Reshaping a minibinder against HypA

The surface this binder covers on the hydrogenase maturation factor HypA, from the Terrabacteria group, is mostly helical, with loop residues at its margins. The binder, an 88-residue miniprotein, meets it with two strands and a helix.

Target sequence: MHELSIAKSLIELACGEAEKVDRAVEAVHIKVGAMSGVVPETLVYAYEFVSQGTILEGSRLIIEDVPVTIFCQPCGKLQELSGIQSFACPECGAVSSDLRAGRELEITALEVACAAGDRG

Starting binder: PSEEELIELLRPVRFRFIAIDEEDGDPLEKTLFAPKRPGEELMFDMAMYLADELAEKKGYPPDTKFDIEIEIIEKDGIVTIKAHLKRQ

Here is the predicted structure of the unmutated complex.
């Protein structure tokens, strides 16, 4: 399963970062492009499943959906699309194959707790 | 939506995933709580993932090949997915 492999990679990376800062991770923030081939609901289930038995168990996965952006030749500029069923420019209707955003799959932030050595 | 549909939406379903090495018997288990049944492909892949984790935990060499048998048991509102590992 594509999403299980992605979740494994995310968790390995996040665990490595947590060890560097010696802090519990409360949430992992990622960007998922509309064209990434990733089903967000499936990835959340995969993350929850894979995280069990790691220092990320109980942490939340927070997904930012990134829409497709095309370059529209007739308009001469970037255009953000509302879906993936059509790559037509929303201003002029010209179809574009020049995708400039929407394939992202990356960690953007970790929410961490206070370090174990910090007294509060 | 019907009253029954609303009740179902509010009640998570428990899914137990168990991987067991038939020669060793020391299983690995994970639980998923979901408001609706995950697709059968996802459940199958989770069982296979857990089987791979069990093999890794037991220190089997990389590329060790297993015959893996999946058994699904639905009882008392719990769905149990068992992966039985047998070395080739």
């Amino acid at each position: 399963m594509h999403e299980l492999s992605i979740a494994k990679s995310l968790i390995e990376l996040a665990c490595g970062e947590a060890e560097k800062v010696d802090r519990a991770v409360e949430a992992v923030h990622i960007k998922v492009g509309a064209m990434s081939g990733v089903v967000p609901e499936t990835l959340v289930y995969a993350y929850e499943f894979v995280s069990q038995g790691t220092i990320l168990e109980g942490s939340r996965l927070i997904i930012e959906d990134v829409p497709v952006t095309i370059f529209c030749q007739p308009c001469g500029k970037l255009q953000e699309l509302s879906g993936i069923q059509s790559f037509a420019c929303p201003e002029c209707g010209a179809v574009s194959s020049d995708l400039r955003a929407g394939r992202e799959l990356e960690i953007t932030a970790l929410e961490v707790a206070c370090a174990a050595g910090d007294r509060g | 939506p019907s009253e029954e549909e609303l009740i179902e939406l509010l009640r998570p379903v428990r899914f137990r995933f168990i991987a067991i090495d038939e020669e060793d018997g020391d299983p690995l288990e994970k639980t998923l709580f979901a408001p609706k049944r995950p697709g059968e492909e996802l459940m199958f892949d989770m069982a296979m993932y857990l089987a791979d984790e069990l093999a890794e935990k037991k220190g089997y060499p990389p590329d060790t090949k297993f015959d893996i048998e999946i058994e699904i048991i639905e009882k008392d509102g719990i769905v149990t997915i068992k992966a039985h590992l047998k070395r080739q």

All structures and binding effects here are computed predictions, never tested in a laboratory. The covered patch includes target M1, L4 and K8 and the stretch from E41 to Q52. Each variant is made from, and compared with, the best design so far, the incumbent.

Problem: Can you tell me whether A34→L improves or worsens predicted binding?

Solution: It improves it. On the binder's second strand, both alanine and leucine rest against target Y45, and nearby binder L32 now gains contact with target F49. The longer side chain probably covers the tyrosine ring better. This variant becomes the incumbent.

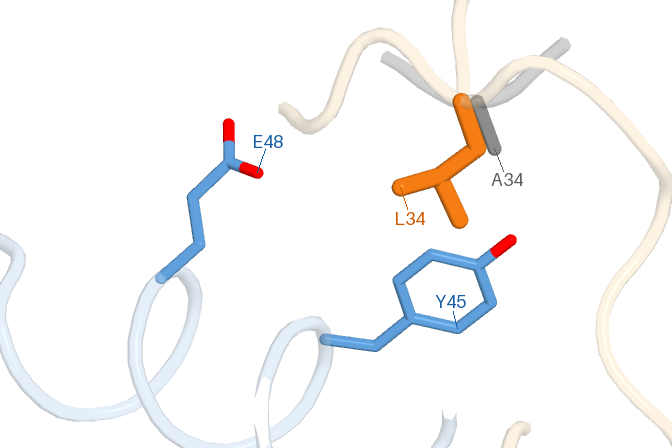
A34→L beside target Y45 and E48, with the old side chain gray, the new one orange and target residues blue. Throughout, dashed lines are the polar contacts of just the one model drawn; the text goes by what most predictions agree on, which may be fewer bonds.

Problem: Should we expect K30→W with K36→Y to leave binding intact, or change it?

Solution: Expect a large change for the worse. Strand residue K30 lies against target F49 and Q52 and hydrogen-bonds to their backbone, while helix residue K36 forms a salt bridge with target E41. With both made aromatic, the binder cannot be placed reliably, and neither edit can be blamed alone.

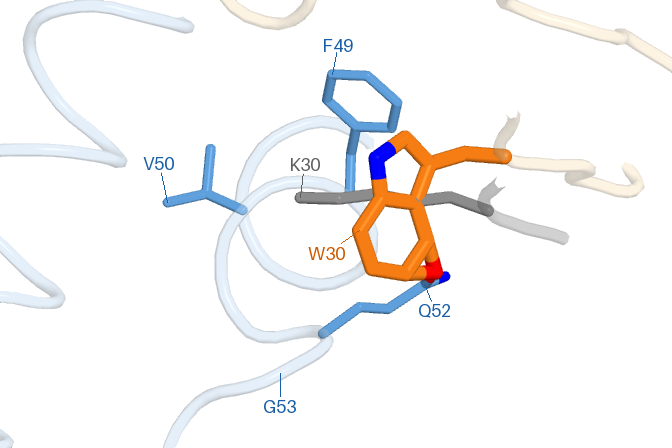
K30→W with target F49, V50, Q52 and G53.

Problem: Is F33→Y affinity-enhancing, affinity-reducing or affinity-neutral?

Solution: About neutral, by prediction. This second-strand phenylalanine only grazes target E48, and tyrosine makes no lasting contact, so little seems at stake. The incumbent keeps F33.

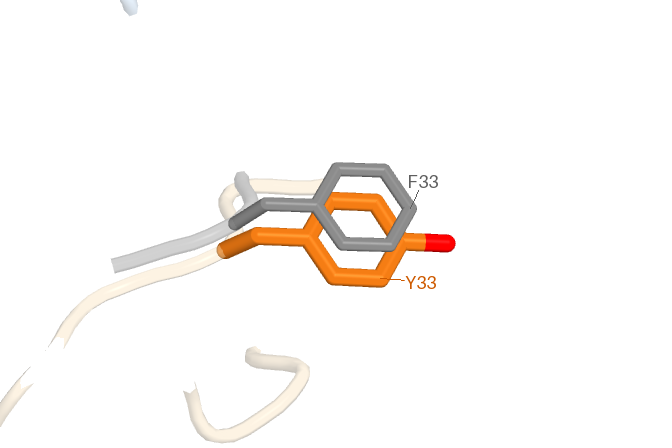
F33→Y, with no target residue near enough to draw.

Problem: Consider M46→R. Does it raise, lower or preserve binding?

Solution: It lowers predicted binding sharply. From the binder's helix, methionine nestles among target L4, Y45 and F49, whereas arginine yields no dependable complex. Burying a charge among these hydrophobic side chains is probably too costly.

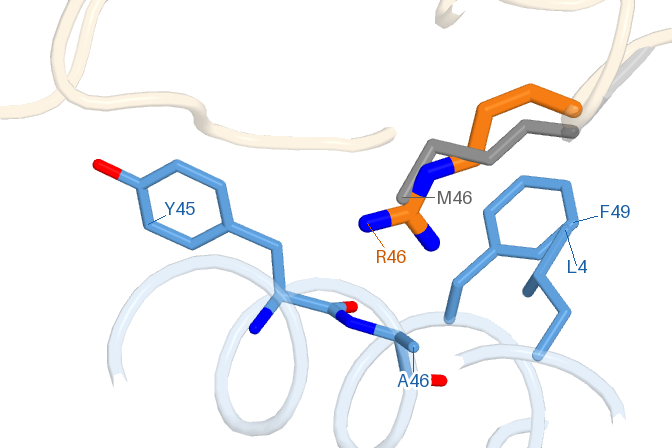
M46→R laid onto the earlier design's pose, with target L4, Y45, A46 and F49.

Problem: Could F17→Y boost the binder's affinity?

Solution: No, it is predicted to reduce it. Either ring reaches from the first strand to target F49, but binder E41 loses its contact with target M1. The added hydroxyl may suit this nonpolar spot poorly, though the contacts leave the cause unclear.

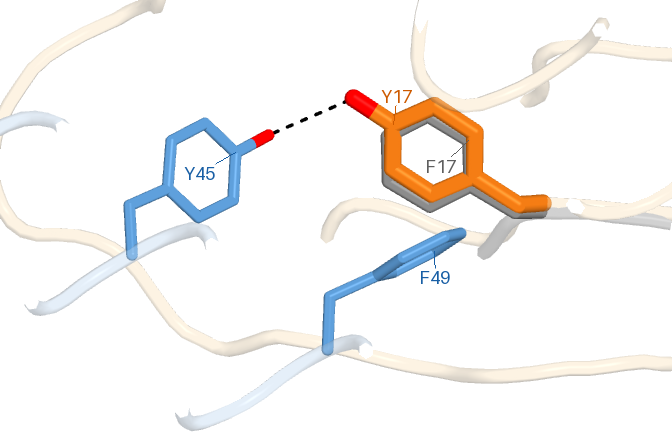
F17→Y with target Y45 and F49.

Problem: Does F17→L improve or worsen binding?

Solution: It greatly worsens modelled binding. Where phenylalanine meets target F49, leucine leaves the binder without a convincing placement. Taken with the tyrosine result, this suggests a preference for a plain aromatic ring.

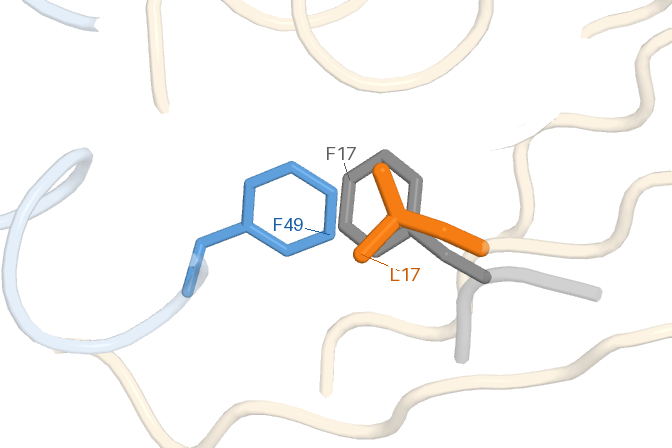
F17→L with target F49.

Problem: Should we expect K36→R to change binding, or leave it intact?

Solution: Expect it roughly intact. Arginine keeps the positive charge and the salt bridge to target E41. Binder E41 and L42 lose touch with target M1, at no evident cost. The incumbent stands.

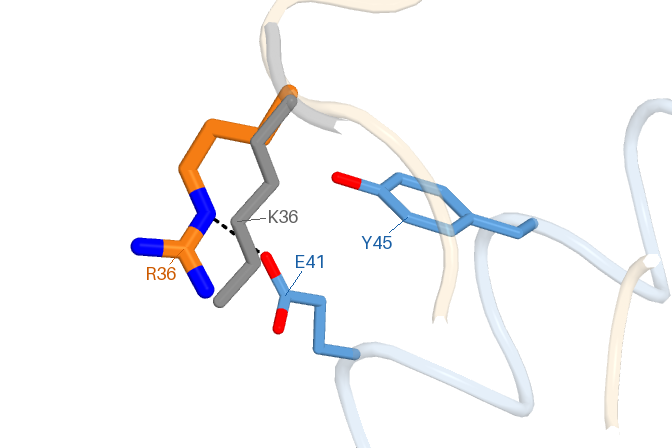
K36→R with target E41 and Y45.

Problem: How would you categorise L42→S: enhancing, reducing or neutral?

Solution: It reduces computed affinity. This helix leucine lies against target M1, T42 and Y45. Serine merely brushes M1 and Y45, and binder E41 also parts from M1. A small polar side chain apparently leaves too much of this surface uncovered.

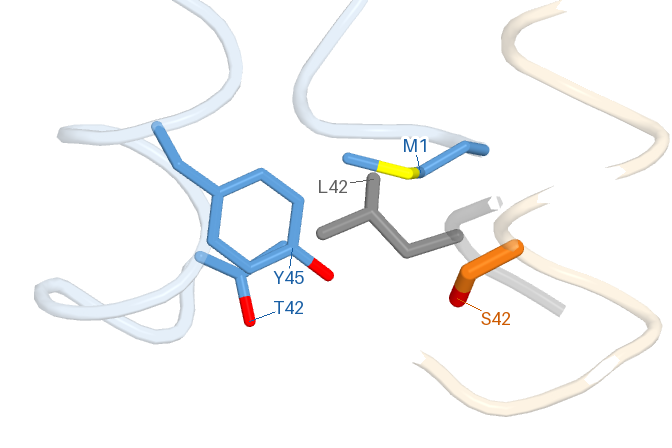
L42→S with target M1, T42 and Y45.

Problem: Consider K30→H. Is binding raised, lowered or preserved?

Solution: Predicted binding is much lower. Histidine still touches target F49 and Q52, but the hydrogen bonds to their backbone vanish, as do the contacts of binder E41 and L42 with target M1. Lysine's long reach and terminal amine likely matter more than simple contact.

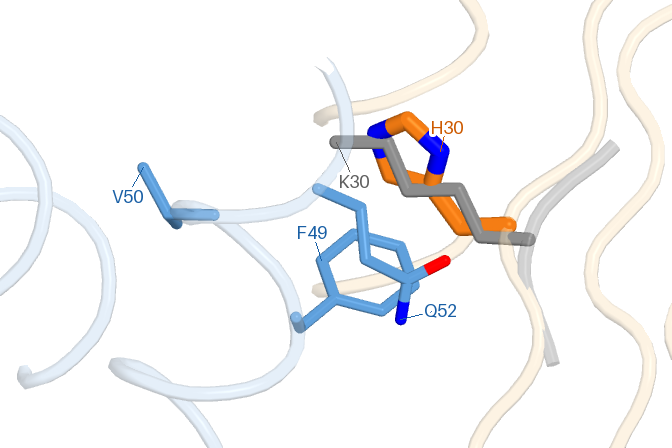
K30→H with target F49, V50 and Q52.

Problem: Could L34→V with L50→F strengthen binding?

Solution: No, the pair is predicted to weaken it severely. In the incumbent, L34 covers target Y45 and helix residue L50 skims target F49; the variant has no trustworthy bound arrangement. Valine may be too short or phenylalanine too bulky, but the pairing hides which.

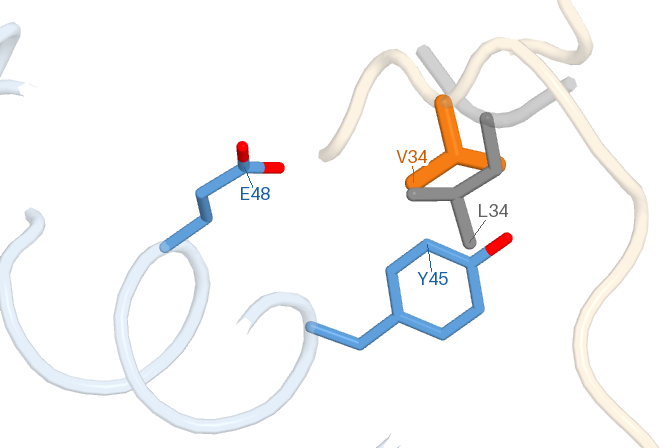
L34→V with target Y45 and E48.

Problem: Can you tell whether the binder edit E41→Q improves or worsens binding?

Solution: Neither; the prediction looks neutral. The helix glutamate touches target M1, and glutamine holds no steady contact, so this interaction seems dispensable. The edit is not kept.

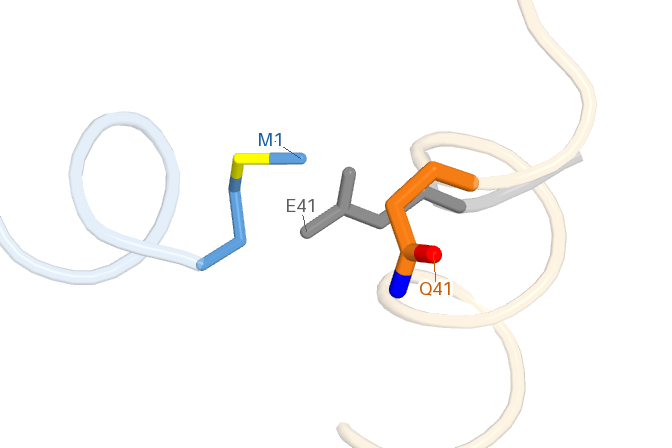
Binder E41→Q with target M1.

Problem: Would you expect L32→E with P35→Q to leave binding intact, or alter it?

Solution: Expect it to become far worse. On the second strand, L32 rests on target E48 and F49, and P35 on target Y45. With both made polar, the binder's position becomes uncertain. Repulsion between the new glutamate and target E48 is plausible, but neither edit is tested alone.

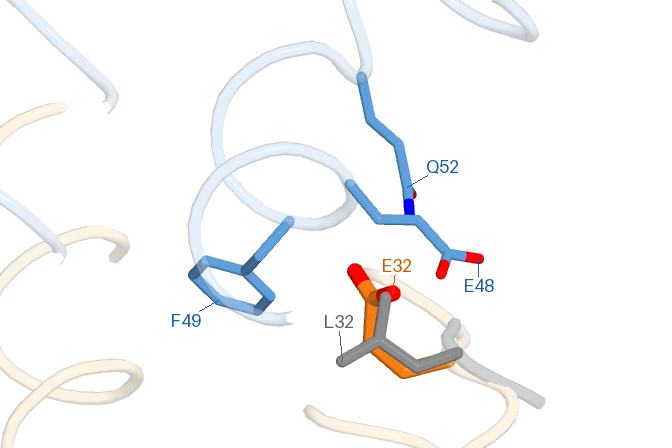
L32→E laid onto the earlier design's pose, with target E48, F49 and Q52.

Problem: Where does M46→F belong: affinity-enhancing, affinity-reducing or affinity-neutral?

Solution: It enhances predicted affinity. Phenylalanine keeps methionine's contacts with target L4, Y45 and F49 and adds M1 and A46, while binder L50 settles against target F49. Binder K36 loses its salt bridge, binder E41 leaves target M1, and binder L42 leaves target T42. Fuller packing of the hydrophobic hollow seems to outweigh those losses, and this variant becomes the incumbent.

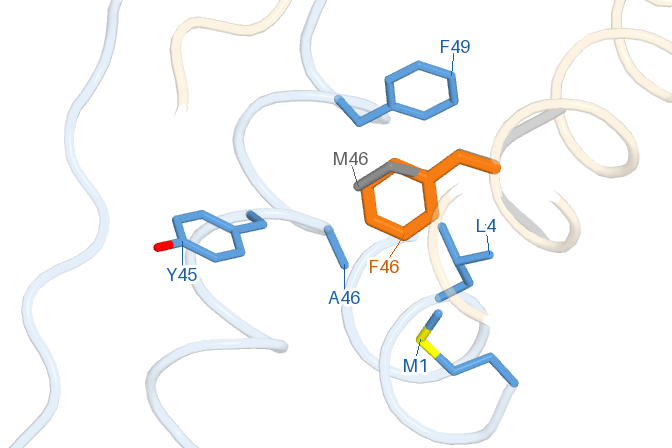
M46→F with target M1, L4, Y45, A46 and F49.

Problem: Consider P35→I with L42→F. Do they raise, lower or preserve binding?

Solution: They lower modelled binding steeply. The incumbent's P35 touches target Y45 and its L42 touches target M1, but no credible complex emerges for the variant. Both replacements are hydrophobic, so crowding or the loss of proline's backbone restraint may be responsible.

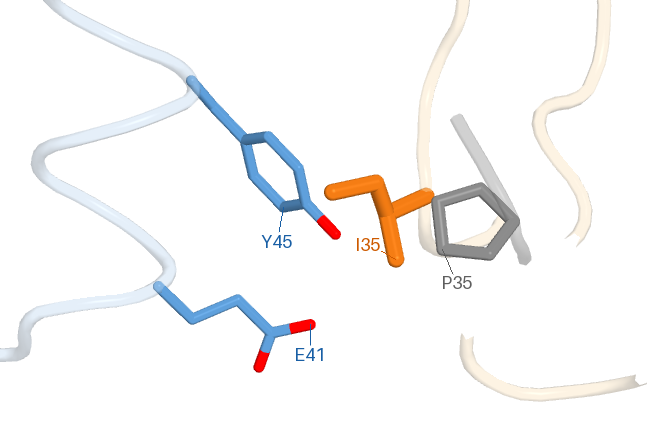
P35→I laid onto the earlier design's pose, with target E41 and Y45.

Problem: Could P38→A with K65→E boost affinity?

Solution: Yes, the prediction is for stronger binding. Binder P38 has no steady target contact, whereas alanine meets target Y45, and removing proline may also relax the helix. Loop position 65 makes no lasting contact as either residue. The new contact points toward alanine, but the credit cannot be divided. Both edits enter the incumbent.

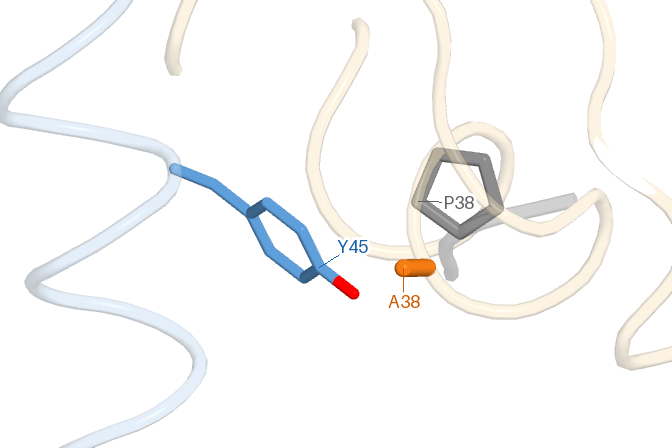
P38→A with target Y45.

Problem: Should we expect E56→D to leave binding intact, or change it?

Solution: Expect little change. This helix glutamate hardly reaches target K8, and the shorter aspartate loses even that, apparently too marginal a contact to matter. The incumbent keeps E56.

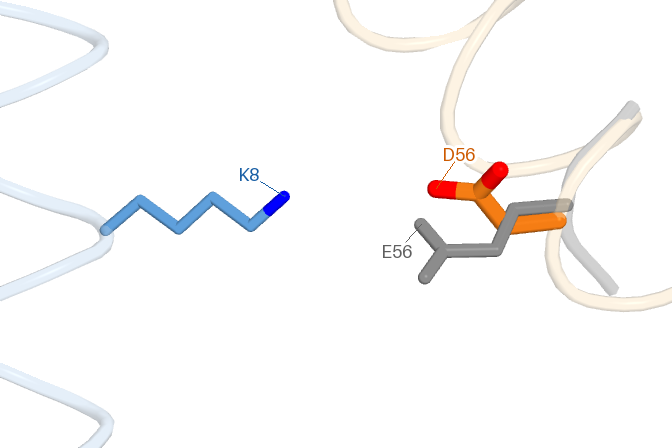
E56→D with target K8.

Problem: Is F46→L with Y49→L affinity-enhancing, affinity-reducing or affinity-neutral?

Solution: Strongly reducing, as computed. Both helix leucines still touch target L4 and F49, but binder position 46 gives up target M1, Y45 and A46, and position 49 gives up target V50. Leucines probably cannot span what the rings cover, though each edit's share is unknown.

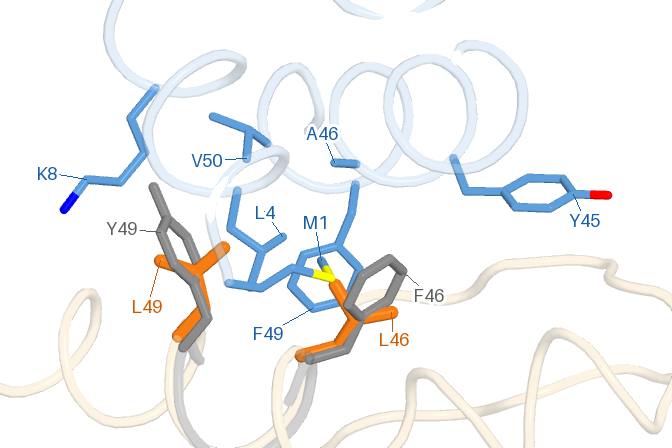
F46→L and Y49→L with target M1, L4, K8, Y45, A46, F49 and V50.

The best design overall carries A34→L, P38→A, M46→F and K65→E. It is predicted to bind far better than the start, with a confidently modelled interface.

Final binder: PSEEELIELLRPVRFRFIAIDEEDGDPLEKTLFLPKRAGEELMFDFAMYLADELAEKKGYPPDTEFDIEIEIIEKDGIVTIKAHLKRQ

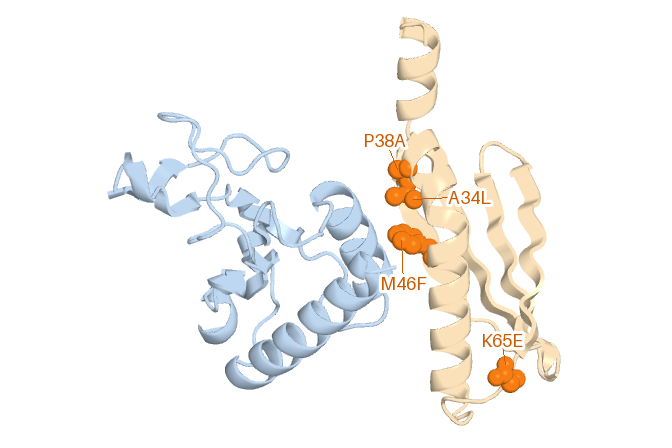
The final complex, with the target pale blue, the binder pale orange and side chains that differ from the start as orange spheres.

What, then, does this target want? The predictions favor close hydrophobic cover of its M1, L4, Y45 and F49. From the binder's helix, that means phenylalanine at 46 and leucine at 42, supported by A38, D45, Y49 and L50. From the strands, it means a plain aromatic ring at 17 and leucine at 34, alongside nonpolar L32 and P35. At the edge, the predictions favor lysine at 30, hydrogen-bonding to the backbone of target F49 and Q52, beside a backbone hydrogen bond from binder T31 to Q52.

Conservative edits at binder positions 33, 36, 41 and 56 make little predicted difference. The predictions disfavor a charge at 46, a small polar residue at 42, a ring in place of lysine at 30, tyrosine or leucine at 17, and shrinking the aromatic pair at 46 and 49 together.